User: The target is a C-type lectin domain-containing protein from Nematostella vectensis.

Target sequence: MGWYVARAACVSLGGDLVKISSEEENQFVRTISASGGSWIGLKRENDGFRWVADNSLISYTSWAPGEPNGSGQCVWMGFTSLTKWDDNFCDYQYGFVCELLV

Starting nanobody, numbered sequentially along the chain: EVQLVESGGGLVQPGGSLRLSCAASGFTSSINAFGWFRQAPGQEREFVALINWKGGSTDYSDSAKGRFTISRDNAKNTVYLQMNSLKPEDTGVYFCAAARYVSGPYNWEKGAYWGQGTQVTVSS

Modelled complex:
């Protein structure tokens, strides 16, 4: 499903698309991601990338080589062999990872 | 250490009722998704119901809607599944699961903590 539909699904469960704050968290999210890749809760805004769960600016990053290249506003984590992030068009279809918030 | 212990399974006649319990311990405030899954012999484990612990919101599989109710008791750290109007196709091992992260709304296989399961048998 597209990024906005995926976010709505996570919010309906009382959470949001996952926020990734460390390499340990990144690796864990990778282990549960769909084989075709997964949307994460990171989106391009006017002042940089922000986590949609809490509107914080990105600090920890795991961009694939050459990324972000400006092609899209929504961020996904690659195939199961890759833990790297890519910016892409928000209507592309991937799996997704939710984090259920406290 | 997150621990989940299911109880309340048993043998019941078609049309009967059972209430499953899942006693949860050792989880942090970051674990907020609790659910019930079931597995019949030779089948994949399937989603039954979930509850968001903090907010209390719930969701159900199509086969559970209208017959099953998931609930929680904060004081006892326990999740319940009230199962009514039971059918032979409800037979299986019922697992409690707890998670912080889920891959899609119902794919908990990789990211959840799991109990050992409790057997439910619906047979005349």

All structures and binding effects here are computed rather than measured.

Would you keep or drop a mutant with N32D, S57Y, Y101N and S103D?

Expert: Drop it; predicted binding suffers greatly. In the starting binder, Tyr101 lies against the target's Val18, Glu25, Phe28, Ile32 and Glu99, while binder Asn32 and Ser103 hydrogen-bond to the target's backbone. The mutant cannot be placed reliably, and no single change can be blamed.

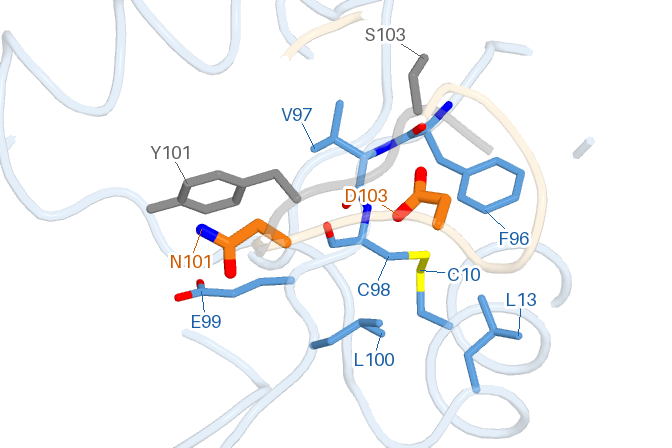
Y101N and S103D overlaid on the earlier pose near target Phe96 to Leu100, with old side chains gray, new ones orange and target residues blue. Dashes in these pictures mark polar contacts in a single prediction; the text counts only contacts that most of the models share.

User: Does combining S57T, R100Y, Y101T and G104A give the target a stronger partner?

Expert: No, a far weaker one is predicted. Binder Arg100 forms salt bridges with target Glu25 and Glu99, which a neutral tyrosine cannot replace. That may contribute, but the mutant's position is uncertain, and the starting design remains the incumbent.

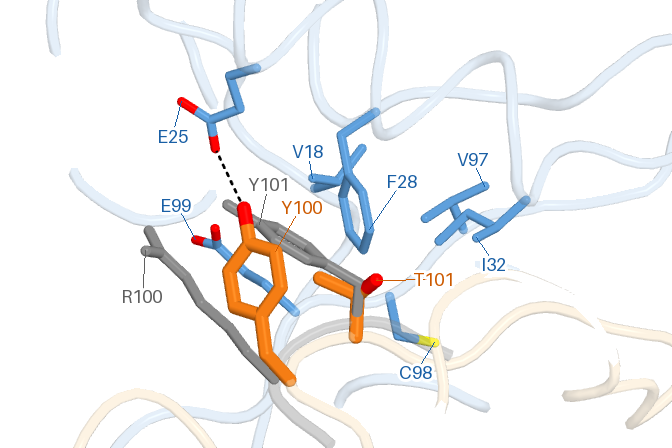
Y101T and R100Y beside target Glu25, Phe28 and Glu99.

User: Would you expect Y101R to loosen the binder's hold?

Expert: Yes, the modelled hold loosens. Binder Tyr101 covers nonpolar surface and hydrogen-bonds to target Glu25, whereas arginine yields no dependable pose. Its charge may suit this partly greasy patch poorly, despite the nearby glutamates.

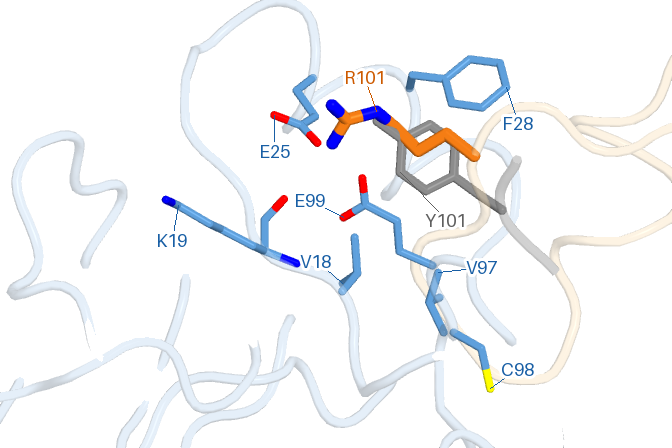
Y101R overlaid on the earlier pose near target Val18, Lys19, Glu25 and Phe28.

User: Is the mutant with N32W and K54Y a stronger binder?

Expert: No, it is predicted to be weaker. Binder Asn32 and Lys54 meet the end of the target chain, Leu100 to Val102. Two bulky rings may fit badly there, though their contacts cannot be established.

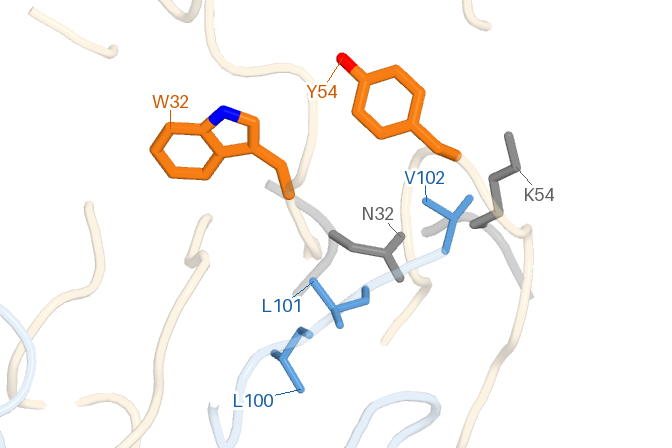
N32W and K54Y beside target Leu100, Leu101 and Val102.

User: If V102I were adopted, would it be worth keeping?

Expert: Not especially; computed binding barely changes, so valine stays. The backbone hydrogen bond to target Cys98 survives, while the slightly longer side chain rests against target Leu100 instead of Cys98.

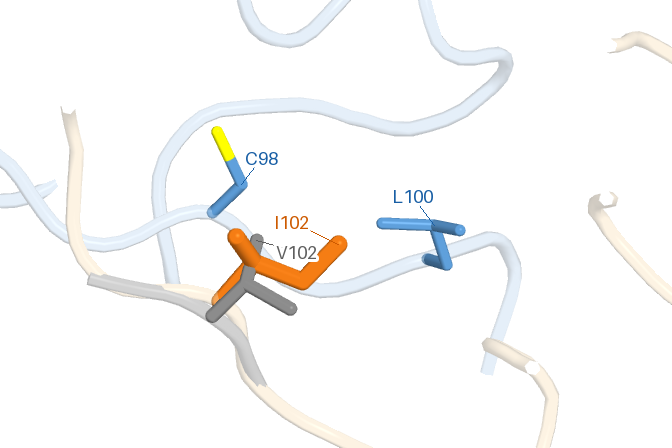
V102I with target Cys98 and Leu100.

User: Would you keep or drop G104A with K110G?

Expert: Either way; predicted binding hardly shifts, and the incumbent stays. Binder Ala104 keeps the backbone hydrogen bond to target Phe96 and adds packing against it. However, binder Gly110 only grazes target Ile32, where lysine rested, and binder Asn52 loses its hydrogen bond to target Gly14. The gain and losses may cancel.

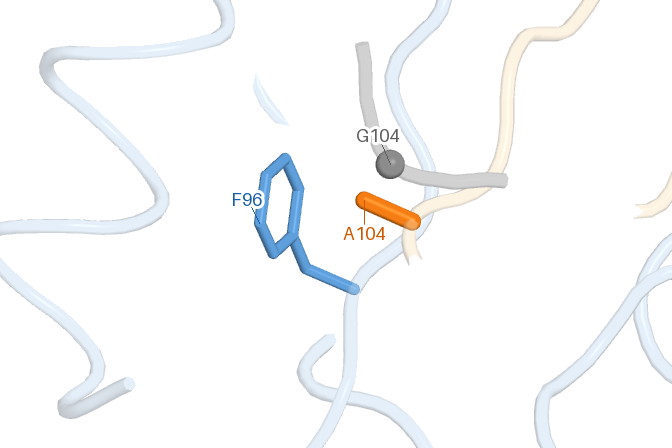
G104A with target Phe96.

User: Could you check whether Y101G makes a stronger partner than the incumbent?

Expert: It makes a much weaker one in the prediction. Glycine removes the side chain behind binder Tyr101's contacts, and no trustworthy pose emerges. It may also make the CDR3 loop too flexible to pair with the target's backbone.

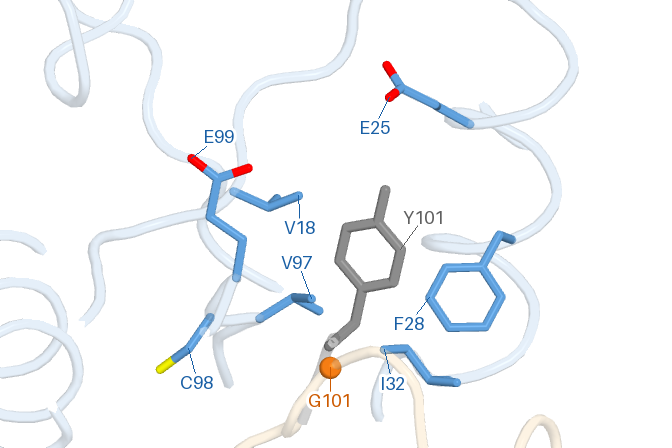
Y101G among target Val18, Glu25, Phe28 and Ile32.

User: Would you expect G104F to loosen the hold?

Expert: No, it tightens the predicted hold, and this mutant becomes the incumbent. Binder Phe104 retains the backbone hydrogen bond to target Phe96 and lays its ring against target Leu13, Phe96 and Cys98. The gain probably comes from burying nonpolar surface that glycine leaves uncovered.

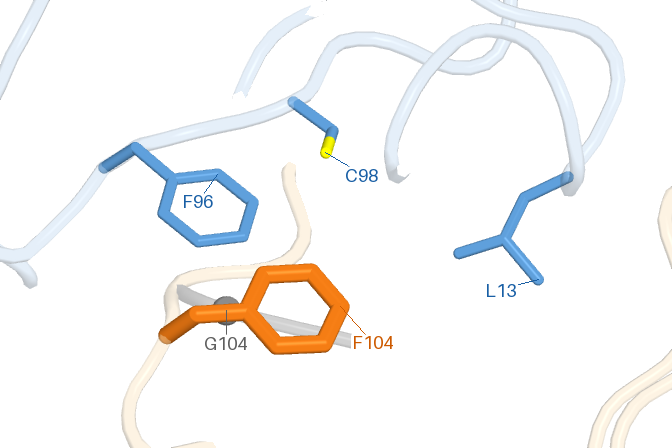
G104F with target Leu13, Phe96 and Cys98.

User: Is the Y101I mutant a stronger binder?

Expert: No, it is computed to be weaker. Binder Ile101 still touches target Phe28, Ile32 and Val97, but gives up target Val18, Val29, Glu99 and the hydrogen bond to Glu25. A new contact between binder Lys110 and target Thr31 apparently does not compensate.

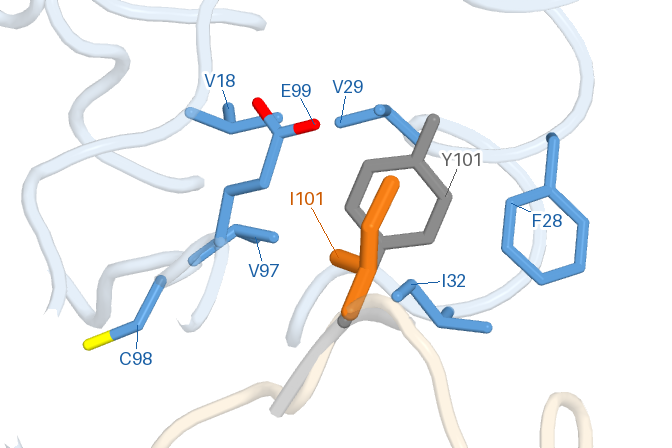
Y101I among target Phe28, Ile32 and Val97.

User: Would F104L with N107V be worth adopting?

Expert: No, predicted binding declines. Binder Leu104 keeps its hydrogen bond and packing with target Phe96 but misses target Leu13 and Cys98. Binder position 107 also loses a faint touch on target Ile32. The lost ring is the likelier cause, though neither change is isolated.

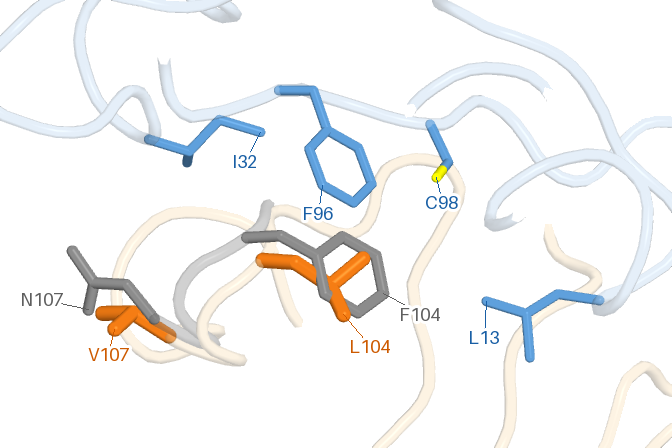
F104L and N107V with target Leu13, Ile32, Phe96 and Cys98.

User: Would you keep or drop the combination of N32V, N52S, Y101H and F104M?

Expert: Drop it; modelled binding suffers badly. The incumbent's Asn32 and Asn52 hydrogen-bond to the target's backbone, and its Tyr101 and Phe104 supply broad packing. With all four replaced, there is no credible pose to show which loss matters most.

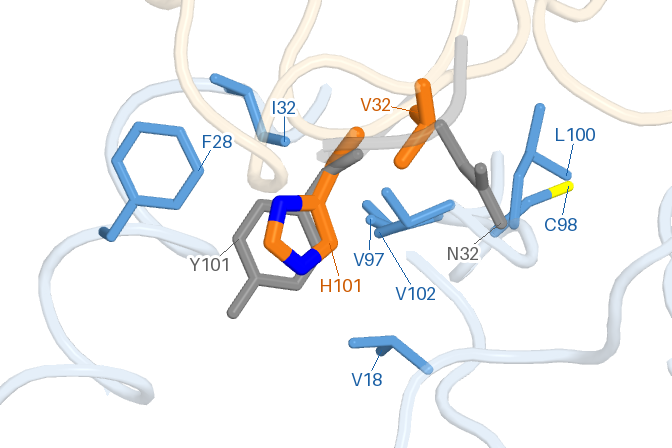
Y101H and N32V near target Phe28, Ile32 and Leu100.

User: Does Y101W with V102I give the target a stronger partner?

Expert: Yes, a stronger one is predicted, and both changes join the incumbent. Binder Trp101 retains packing against target Val18, Glu25, Phe28 and Glu99, and hydrogen-bonds to Glu99 instead of Glu25. Binder Ile102 keeps valine's contacts. Elsewhere, binder Lys110 gains target Thr31, while binder Phe104 leaves target Leu13.

Since V102I alone is neutral in the starting design, tryptophan or the pairing may be responsible, but the contacts offer no clear explanation.

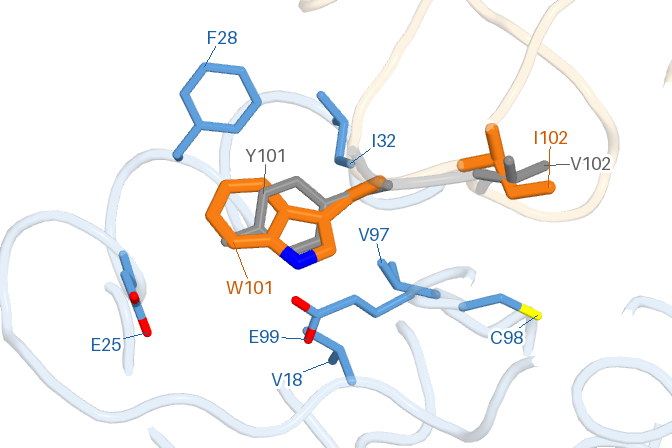
Y101W and V102I near target Glu25, Phe28, Cys98 and Glu99.

User: Would you expect S29R, N32S, G55A and W101A together to loosen the hold?

Expert: No, the computed hold tightens, and all four carry forward. Binder Ala101 only skims the target, Ser32 keeps its contact with target Leu100 without the hydrogen bond, and binder Arg29 and Ala55 make no lasting contact.

Other residues adjust. Binder Arg100 loses its salt bridge to target Glu25 but settles against target Phe28, binder Ser103 gains packing against target Ile32, and binder Lys54 hydrogen-bonds to the backbone of target Val102. A small residue at 101 may let the loop sit differently, but no one change can take the credit.

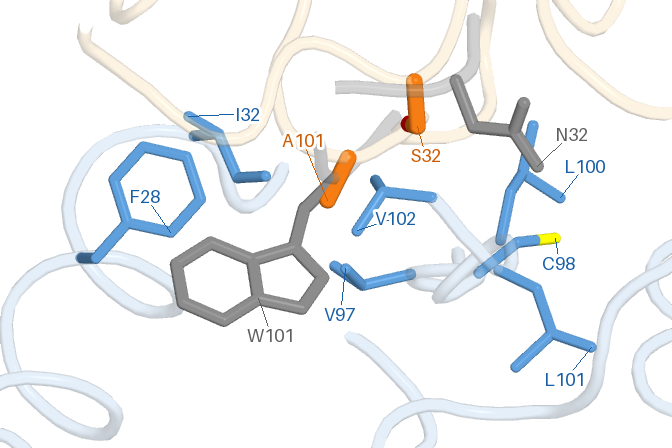
W101A and N32S near target Phe28, Ile32 and Leu100.

User: Is the mutant with N52L, S57F, I102Y and G111W a stronger binder?

Expert: No, it is predicted to be far weaker. The incumbent's Asn52 and Ser57 meet target Leu13, its Ile102 lies against target Leu100, and its Gly111 sits close to target Phe28 and Ile32. Added bulk could crowd these sites, but without a reliable pose that is conjecture.

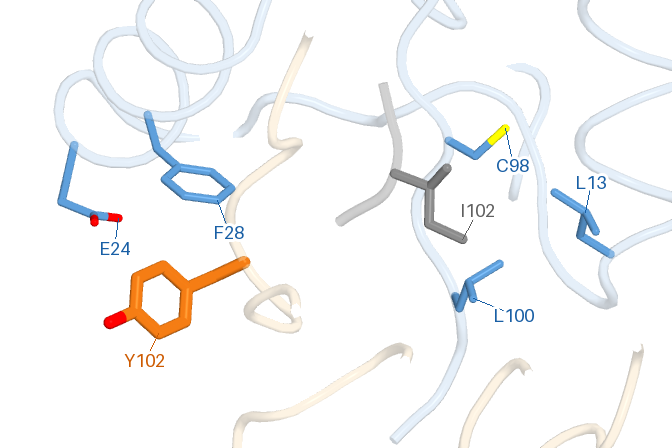
I102Y overlaid on the earlier pose near target Leu13, Cys98 and Leu100.

User: If S30W and I102M were adopted, would they be worth keeping?

Expert: No, expected binding declines sharply. Binder Ser30 only brushes target Val102, while binder Ile102 pairs its backbone with target Cys98. Methionine lacks the beta branch of valine and isoleucine, which may steady that pairing. The tryptophan could equally be responsible, and the mutant's placement is unresolved.

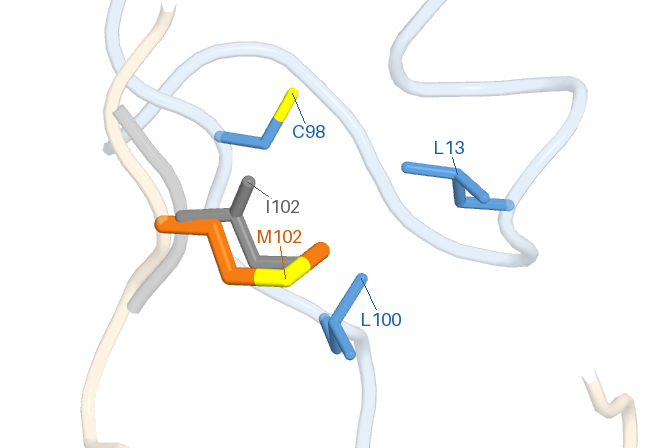
I102M with target Leu13, Cys98 and Leu100.

User: Would you keep or drop R100K with S103L?

Expert: Drop it; predicted binding suffers greatly. Binder Lys100 still touches target Phe28 but lacks the salt bridge that the incumbent's arginine makes with target Glu24. Binder Leu103 spreads over target Ile32, Ser33 and Ala34, yet cannot make serine's hydrogen bond to the Ile32 backbone. The extra packing seems a poor trade for those polar links.

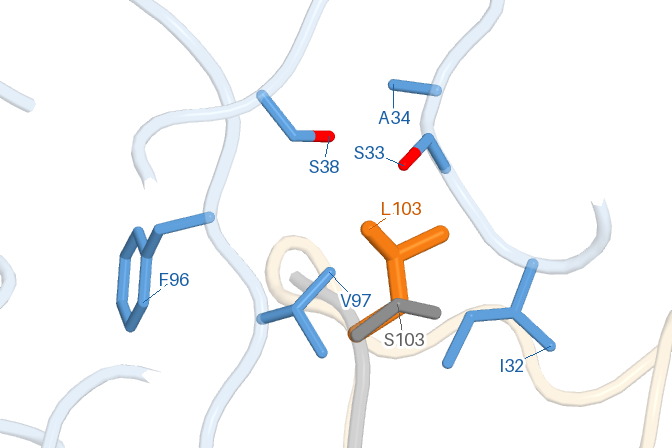
S103L with target Ile32, Ser33 and Ala34.

User: Which design is best overall, and what does this target want from a binder?

Expert: The best carries S29R, N32S, G55A, Y101A, V102I and G104F. It is predicted to bind far better than the start, with moderate confidence in its interface.

Final sequence: EVQLVESGGGLVQPGGSLRLSCAASGFTRSISAFGWFRQAPGQEREFVALINWKAGSTDYSDSAKGRFTISRDNAKNTVYLQMNSLKPEDTGVYFCAAARAISFPYNWEKGAYWGQGTQVTVSS

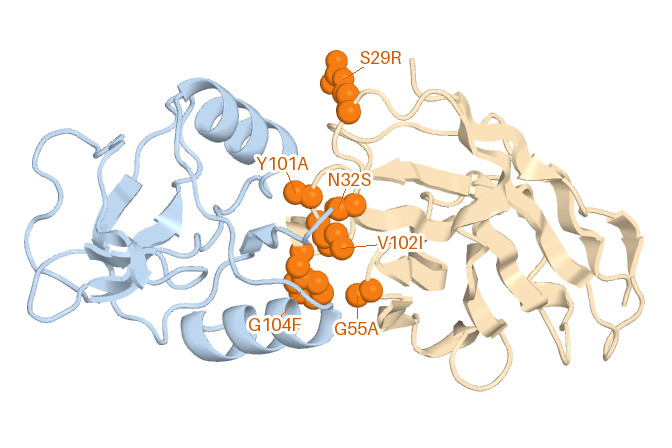
The whole final complex, with the target pale blue, the binder pale orange and side chains that differ from the start as orange spheres.

The predictions favor a CDR3 whose backbone pairs with the target strand at Phe96 and Cys98, with a beta-branched residue at binder position 102 and phenylalanine at 104, the only gain traced to a single change. They also favor keeping binder Arg100 against the target's Glu24 and Phe28, and binder Ser103 bonded to the backbone of target Ile32. Around this core, the binder's polar Ser32, Asn52, Lys54 and Ser57 meet target Leu13, Leu100 and Val102, and binder Lys110 rests on target Thr31.

Binder position 101 depends on context. Tyrosine beats arginine, isoleucine and glycine in direct comparisons, yet both tryptophan and alanine appear in improved combinations, so a large ring is not essential. The predictions argue against glycine there, against adding several bulky residues around the interface at once, and against trading the polar links at 100 and 103 for more packing.